The target was proteasome assembly chaperone 3 from birds (Neognathae), a protein that helps assemble the proteasome core. Its binding site consisted mostly of β-strands rich in hydrophobic side chains, bordered by loops. The binder was a 119-residue nanobody.

Target sequence: MAASPIVPSKRREEAVRGVRTEVVCTAFSNSILVVVTQYGKMGTLVYVDPDTVGDNIGRPSLSTKVLLGKDEPLVHVCAKNLVAFVSQEAGNKPVLLAMALKDKTMEGIQALREVIRSCQVW

Starting nanobody: QLQLVESGGGLVQPGGSLRLSCEASGFTVSSLFMGWYRQAPGKQRELVAMISSSGERIYADSVKGRFTISRDNAKNTVYLQMNSLRPEDTAIYYCAALRISPKGVPDYWGKGTPVTVSS

Co-folded model of the target and the binder:
């Protein structure tokens, strides 16, 4: 039997500020998949791409594109705040983020980043 | 029960073209992300292209302008048109479906179809 390729992946399930939360992170050589769900359903899929518009001296800009779900301004803000650090730490790799959040407050987003960090595969 | 079957790989000369097909069975592709990944010997698997249910398409920088992903929902099939092939495109190409569910993201992978680009 041919060996299936192994893709590093970690999953955590825990209560975050009283909300049942599932996080999965999976590493590909040129991208990171991050799933954060507090509803137990699909949510919104966002492609978070580090911008390379010719200014690489400081922090790269992040662009976001909604691939599935409603394209609302809050979705883009949440996506950037959740995974900017993932993209940066992974060497400016794009992040494919699936999210279904109940708690969209700054405090909630900060707590979720800690769970994502506990699933680090980059 | 849930299967992805790739076909269309083979040996091709540099500059040539191939069209890969991925037929899904046991589920419909409309609620999943379908994509192509590849793995060259001794390298980690990498994303090549993805297509969403709404038709949004994402490509790795290394294949932009040369590869086109498409989907035929009636045939439950995803395609990868590969043009202007280069030796560095040599890899096993995998079809993948990523499902987002309450229990995590189960990955569905095909067995792969080899593509060799050489003179």
């Amino acid at each position: 039997m041919a060996a299936s390729p192994i893709v590093p992946s970690k999953r955590r399930e825990e209560a975050v500020r009283g909300v049942r939360t599932e996080v999965v992170c999976t590493a590909f050589s040129n991208s990171i998949l991050v799933v954060v769900t507090q509803y137990g359903k699909m949510g919104t899929l966002v492609y978070v791409d580090p911008d390379t518009v010719g200014d690489n001296i400081g922090r790269p800009s992040l662009s976001t594109k909604v691939l599935l779900g409603k394209d609302e301004p809050l979705v883009h803000v949440c996506a950037k705040n959740l995974v900017a650090f993932v993209s940066q730490e992974a060497g400016n790799k794009p992040v494919l983020l699936a999210m279904a959040l109940k708690d969209k407050t700054m405090e909630g987003i900060q707590a979720l980043r800690e769970v994502i960090r506990s699933c680090q595969v980059w | 029960q849930l299967q992805l079957v790739e076909s269309g790989g083979g040996l091709v000369q540099p500059g040539g073209s191939l069209r890969l097909s991925c037929e899904a069975s046991g589920f419909t592709v409309s609620s999943l992300f379908m994509g192509w990944y590849r793995q060259a010997p001794g390298k980690q698997r990498e994303l090549v292209a993805m297509i969403s249910s709404s038709g949004e398409r994402i490509y790795a920088d290394s294949v932009k302008g040369r590869f086109t992903i498409s989907r035929d929902n009636a045939k439950n099939t995803v395609y990868l048109q590969m043009n202007s092939l280069r030796p560095e495109d040599t890899a096993i190409y995998y079809c993948a479906a990523l499902r987002i569910s309450p229990k995590g993201v189960p990955d569905y992978w095909g067995k792969g179809t080899p593509v060799t680009v050489s003179s």

Residues are numbered sequentially along each chain, without an antibody numbering scheme. Every structure and effect described here came from a computed prediction of the interface, and none was measured.

In the starting model, the nanobody's Phe33 in CDR1 and Ser52, Glu56 and Ile58 in CDR2 gathered around target Leu67. Its CDR3 residue Ile100 reached target Val35, Met42 and Ala98, while its framework residues Tyr37 and Trp109 lay against target Phe28. Each candidate was compared with the parent sequence, meaning the best design up to that point.

The first candidate, M50Y with L98I, scored far below the parent sequence. Binder Met50 had rested on target Leu96, and binder Leu98 had grazed target Leu33 and Leu96. The mutant could not be placed reliably on the target. A rigid ring or a branch nearer the backbone may have fitted this patch poorly, but the two effects could not be separated.

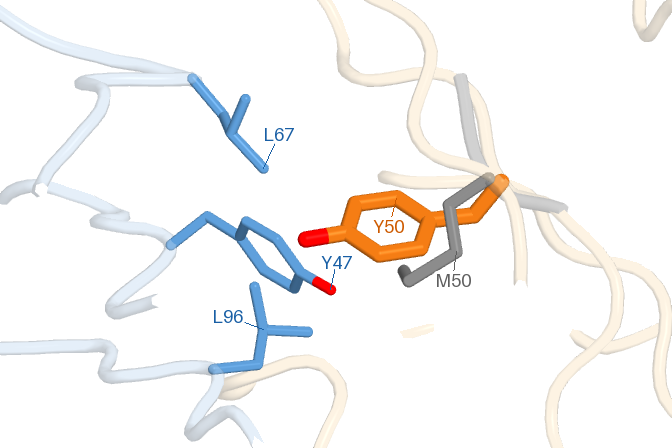
M50Y overlaid on the parent pose near target Tyr47, Leu67 and Leu96, with the old side chain gray, the new one orange and target residues blue. Throughout, dashed lines are the polar contacts of just the one model drawn; the description keeps to bonds found in a majority of the models.

Pairing I58W with P102Y was predicted to impair binding severely. The nanobody's Ile58 had packed against target Tyr47 and Leu67, while its Pro102 only brushed target Glu22. No dependable complex emerged. Tryptophan may have been too bulky, and replacing proline may have loosened CDR3.

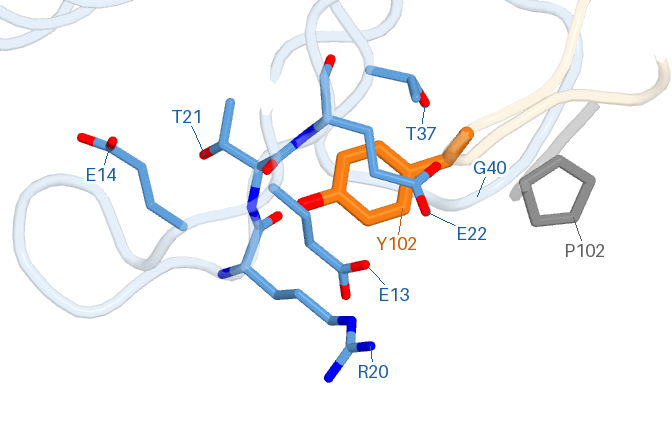
P102Y overlaid on the parent pose, with nearby target residues including Glu22, Thr37 and Gly40.

E56S and D107L together were expected to enhance affinity greatly, and both were carried forward. Binder Glu56 had leaned on target Lys65 and Leu67, which the shorter serine hardly reached. In CDR3, Asp107 had lacked a steady partner, whereas leucine met target Leu33. The pose shifted, bringing binder Gln44 and Arg45 onto target Phe28 and binder Phe33 onto target Leu96, while binder Ile100 left target Met42. Replacing a charge with a hydrocarbon beside a nonpolar surface was a plausible source of the gain, though neither mutation was tested alone.

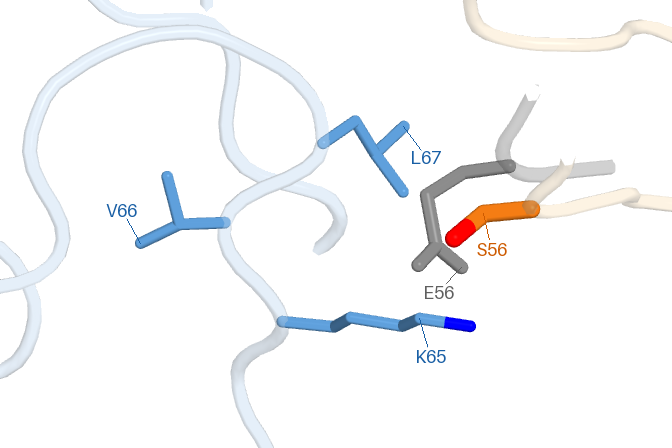
E56S beside target Lys65, Val66 and Leu67.

The next candidate combined I58L and L107V, and it scored below the new parent sequence. Leucine at binder position 58 kept the contact with target Tyr47 but lost target Leu67. Valine at binder position 107, one carbon smaller than leucine, only skimmed target Leu33. Both mutations preserved hydrophobicity, which suggested that shape and reach mattered too.

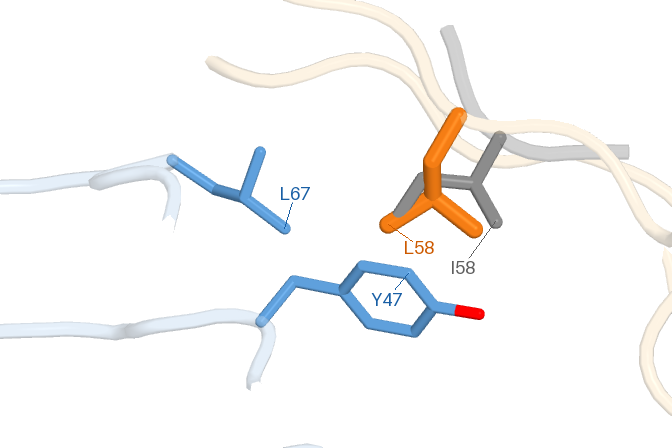
I58L next to target Tyr47 and Leu67.

S52M with G104L was computed to be highly unfavorable. The binder's small Ser52 had sat against target Leu67, and its Gly104 had lightly touched target Thr37. The mutant's placement was too uncertain to yield contacts. Both mutations added volume, so crowding was one possible cause.

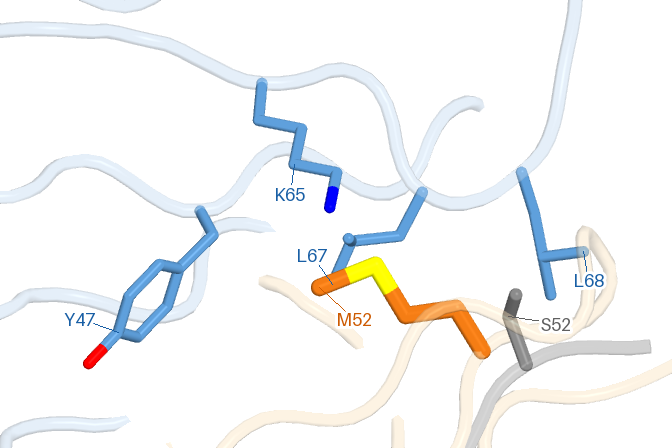
S52M superimposed on the parent pose among target Tyr47, Lys65, Leu67 and Leu68.

For P102G plus L107D, the prediction was a large reduction in affinity. Binder Pro102 had skirted target Tyr39, Gly40 and Lys41, and binder Leu107 had covered target Leu33, but neither replacement held a steady contact. The nanobody shifted, and its Arg45, Ile100 and Val105 lost their packing on target Phe28, Gly43 and Ala98, respectively. New contacts from binder Ser56 to target Leu67 and from the binder's Arg57 backbone to target Lys65 apparently did not compensate.

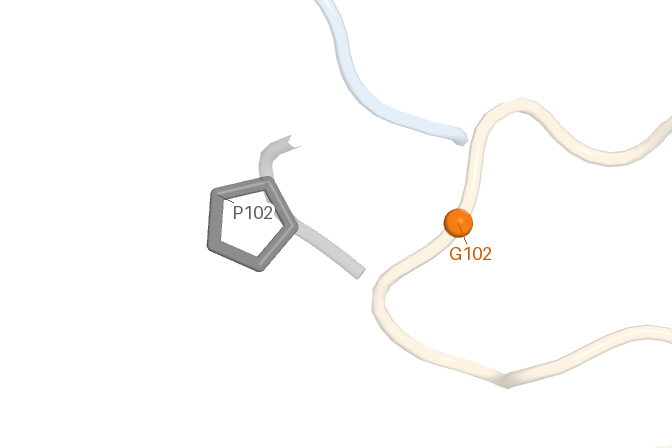
P102G, with the parent binder superimposed on the candidate's pose.

A candidate carrying S31T and I58D scored far below the parent sequence. Ser31 in CDR1 had made only glancing contact with target Leu68, whereas binder Ile58 had lain against target Tyr47 and Leu67. The model gave no trustworthy arrangement for the mutant. Aspartate was the likelier cause, since stripping water from a carboxylate beside nonpolar groups is costly.

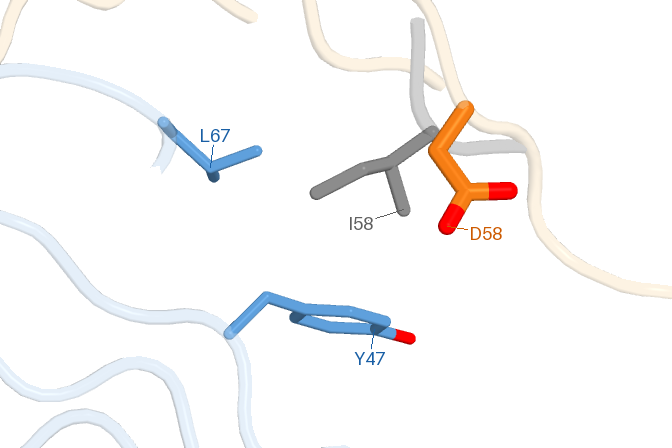
I58D overlaid on the parent pose beside target Tyr47 and Leu67.

Introducing S52K and L98Y was expected to reduce affinity sharply. In the parent sequence, binder Ser52 adjoined target Leu67, and binder Leu98 nestled among target Leu33, Leu45 and Leu96. No convincing binding mode remained. A long, charged lysine and a broad, polar-tipped tyrosine could each have been hard to accommodate among these leucines.

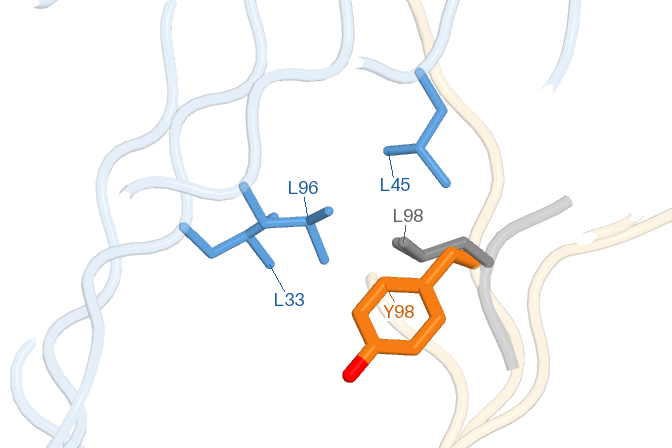
L98Y laid onto the parent pose with target Leu33, Leu45 and Leu96.

The mutations I100Q and L107Y were computed to be strongly unfavorable as a pair. Binder Ile100 had contacted target Gly43 and Leu68, and binder Leu107 had contacted target Leu33. The new complex could not be modelled with confidence. Glutamine may have been too polar for its surroundings, or tyrosine too large for the space that leucine had filled.

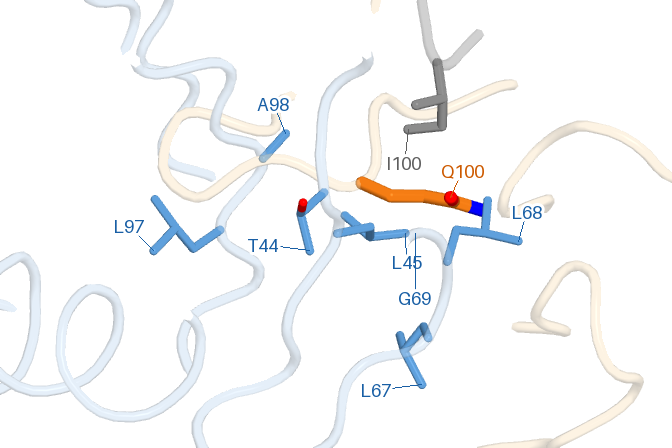
I100Q overlaid on the parent pose, with target residues including Leu45, Leu67, Leu68 and Ala98.

R57T together with P106T was predicted to improve binding, and this candidate became the parent sequence. Neither Arg57 nor Pro106 of the binder had touched the target consistently. Afterwards, binder Thr57 formed a backbone hydrogen bond with target Lys65, while binder Thr106 still had no steady partner. Because the new bond used the backbone, any benefit was probably indirect, perhaps through a change in loop conformation.

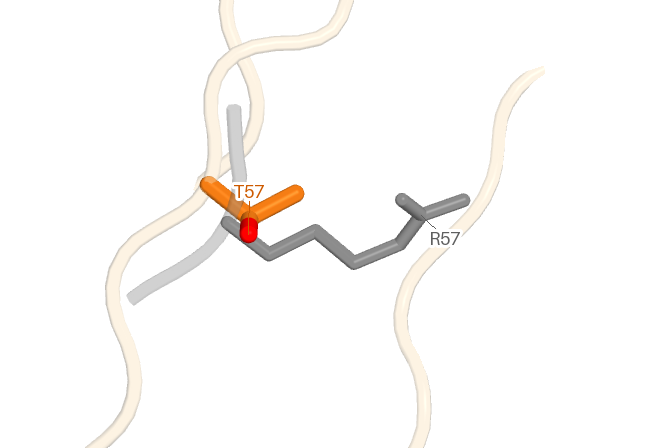
R57T in the nanobody, with no target residue close enough to be drawn.

With K103G and L107D, the nanobody scored far below the updated parent sequence. Binder position 103 grazed target Tyr39 as either lysine or glycine. Binder Leu107 had made light contact with target Phe28 and Leu33 in this model, and aspartate lost both. Such small contact changes did not explain the size of the drop, although a charge near those hydrophobic residues may have contributed.

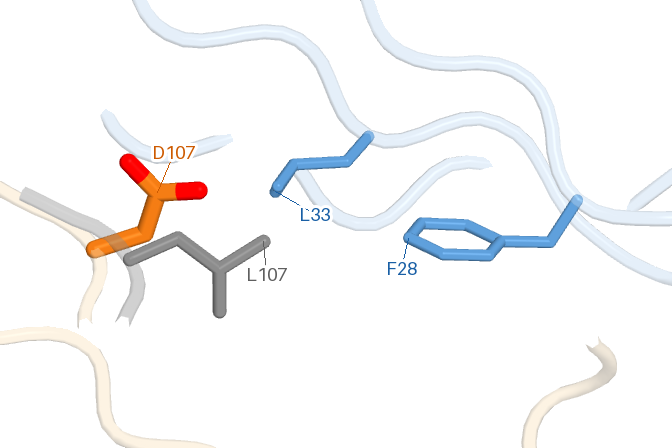
L107D near target Phe28 and Leu33.

Combining L98D and V105G was predicted to impair binding greatly. The nanobody's Leu98 had pressed against target Leu33 and Leu45, and its Val105 against target Val35 and Ala98. The mutant's position on the target was left unresolved. One mutation added a charge and the other removed a side chain, so both probably eroded the hydrophobic face of CDR3.

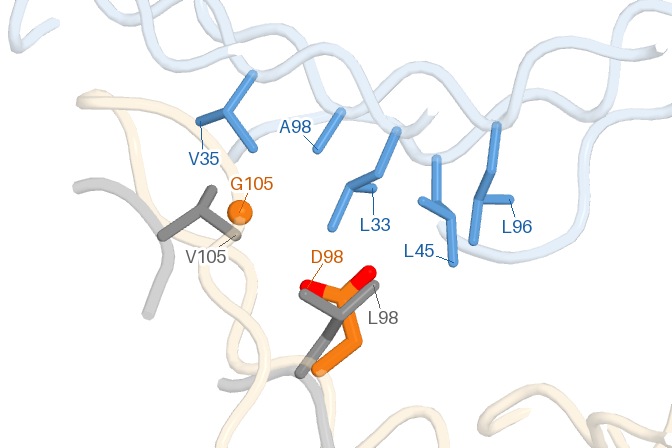
V105G and L98D laid onto the parent pose with target Leu33, Val35, Leu45, Leu96 and Ala98.

S52Y and P102I were jointly expected to reduce affinity by a wide margin. Binder Ser52 had both packed against target Leu67 and hydrogen-bonded to its backbone, whereas tyrosine scarcely touched it. Tyrosine also has a hydroxyl, but presumably held it too far out to make that bond. Binder Pro102 had rested on target Met42, while isoleucine only brushed target Gly40. The pose moved, and binder Leu98 came away from target Leu45.

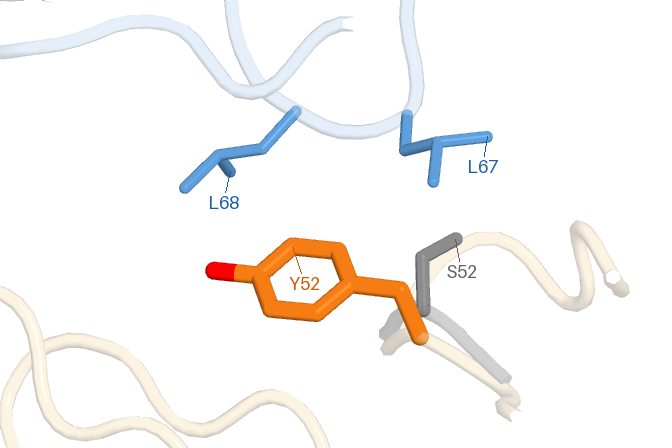
S52Y alongside target Leu67 and Leu68.

The candidate with F33M and S52T was computed to be favorable, and both mutations were kept. Binder Thr52 preserved serine's hydrogen bond and packing with target Leu67 and also reached target Leu68, plausibly through its extra methyl group. Binder Met33 retained phenylalanine's contacts with target Leu45 and Leu96 but gave up target Leu67. As the pose adjusted, binder Met50 settled onto target Leu45 and Leu96, and binder Ser54 hydrogen-bonded to the target's Leu67 backbone, while binder Leu98 lost target Leu45. The gain could be assigned only to the pair.

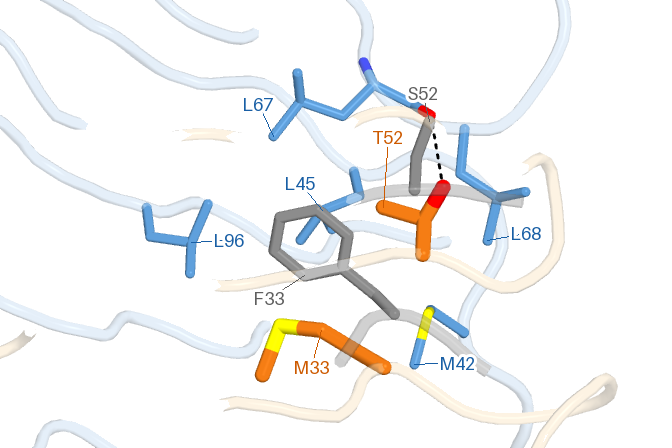
F33M and S52T among target Met42, Leu45, Leu67, Leu68 and Leu96.

G104A combined with L107D scored far below that parent sequence. Binder Gly104 had just reached target Glu22, and binder Leu107 had lain on target Leu33. No reliable pose was found for the mutant. Every candidate that restored aspartate at binder position 107 fared much worse, which implicated that residue, although a second mutation always accompanied it.

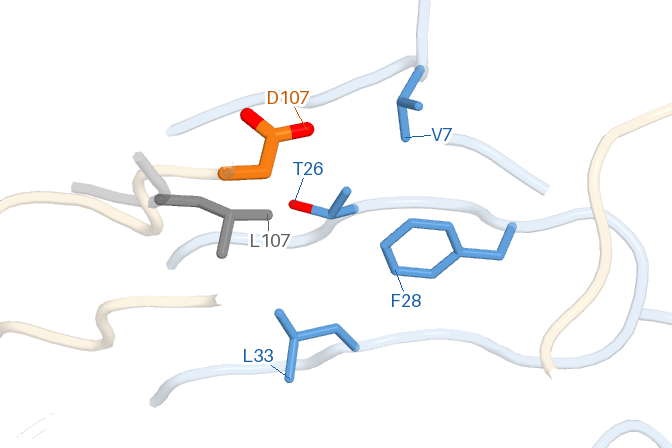
L107D with target Val7, Thr26, Phe28 and Leu33.

The best design overall carried F33M, S52T, E56S, R57T, P106T and D107L. It scored far above the starting nanobody, and its interface was predicted with confidence.

Final nanobody: QLQLVESGGGLVQPGGSLRLSCEASGFTVSSLMMGWYRQAPGKQRELVAMITSSGSTIYADSVKGRFTISRDNAKNTVYLQMNSLRPEDTAIYYCAALRISPKGVTLYWGKGTPVTVSS

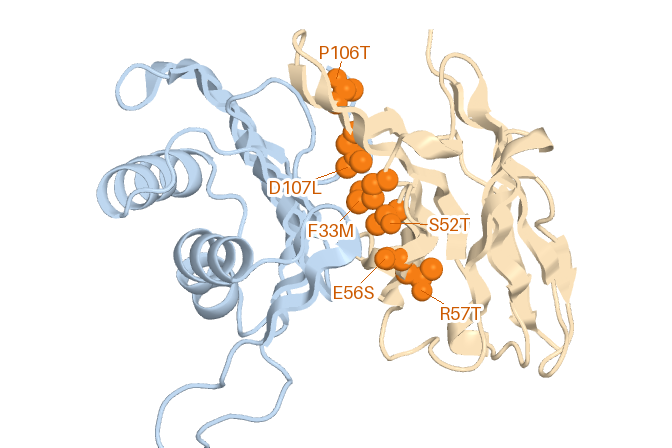
The whole final complex, with the target pale blue, the binder pale orange and side chains that differ from the start as orange spheres.

For this target, the predictions favored medium-sized hydrophobic side chains across the strands. Binder Met33 and Met50 covered target Leu45 and Leu96, and binder Ile58 bridged target Tyr47 and Leu67. In CDR3, Leu98, Ile100 and Val105 surrounded target Val35, while binder Leu107 met target Leu33. The nanobody's framework enclosed target Phe28 with Tyr37, Gln44, Arg45 and Trp109. At the backbone of target Leu67, the preference was for small hydroxyl-bearing residues, with binder Thr52, Ser54 and Ser56 supplying hydrogen bonds.

Because mutations came in pairs, the features to avoid remained inferences. The predictions disfavored candidates with aspartate at binder positions 58, 98 or 107, long side chains at 52, aromatic rings at 50, 58, 98 or 107, or replacements for the binder's Pro102 and Gly104. They favored closely fitting aliphatic side chains on the target's nonpolar face and short polar ones where its backbone was accessible.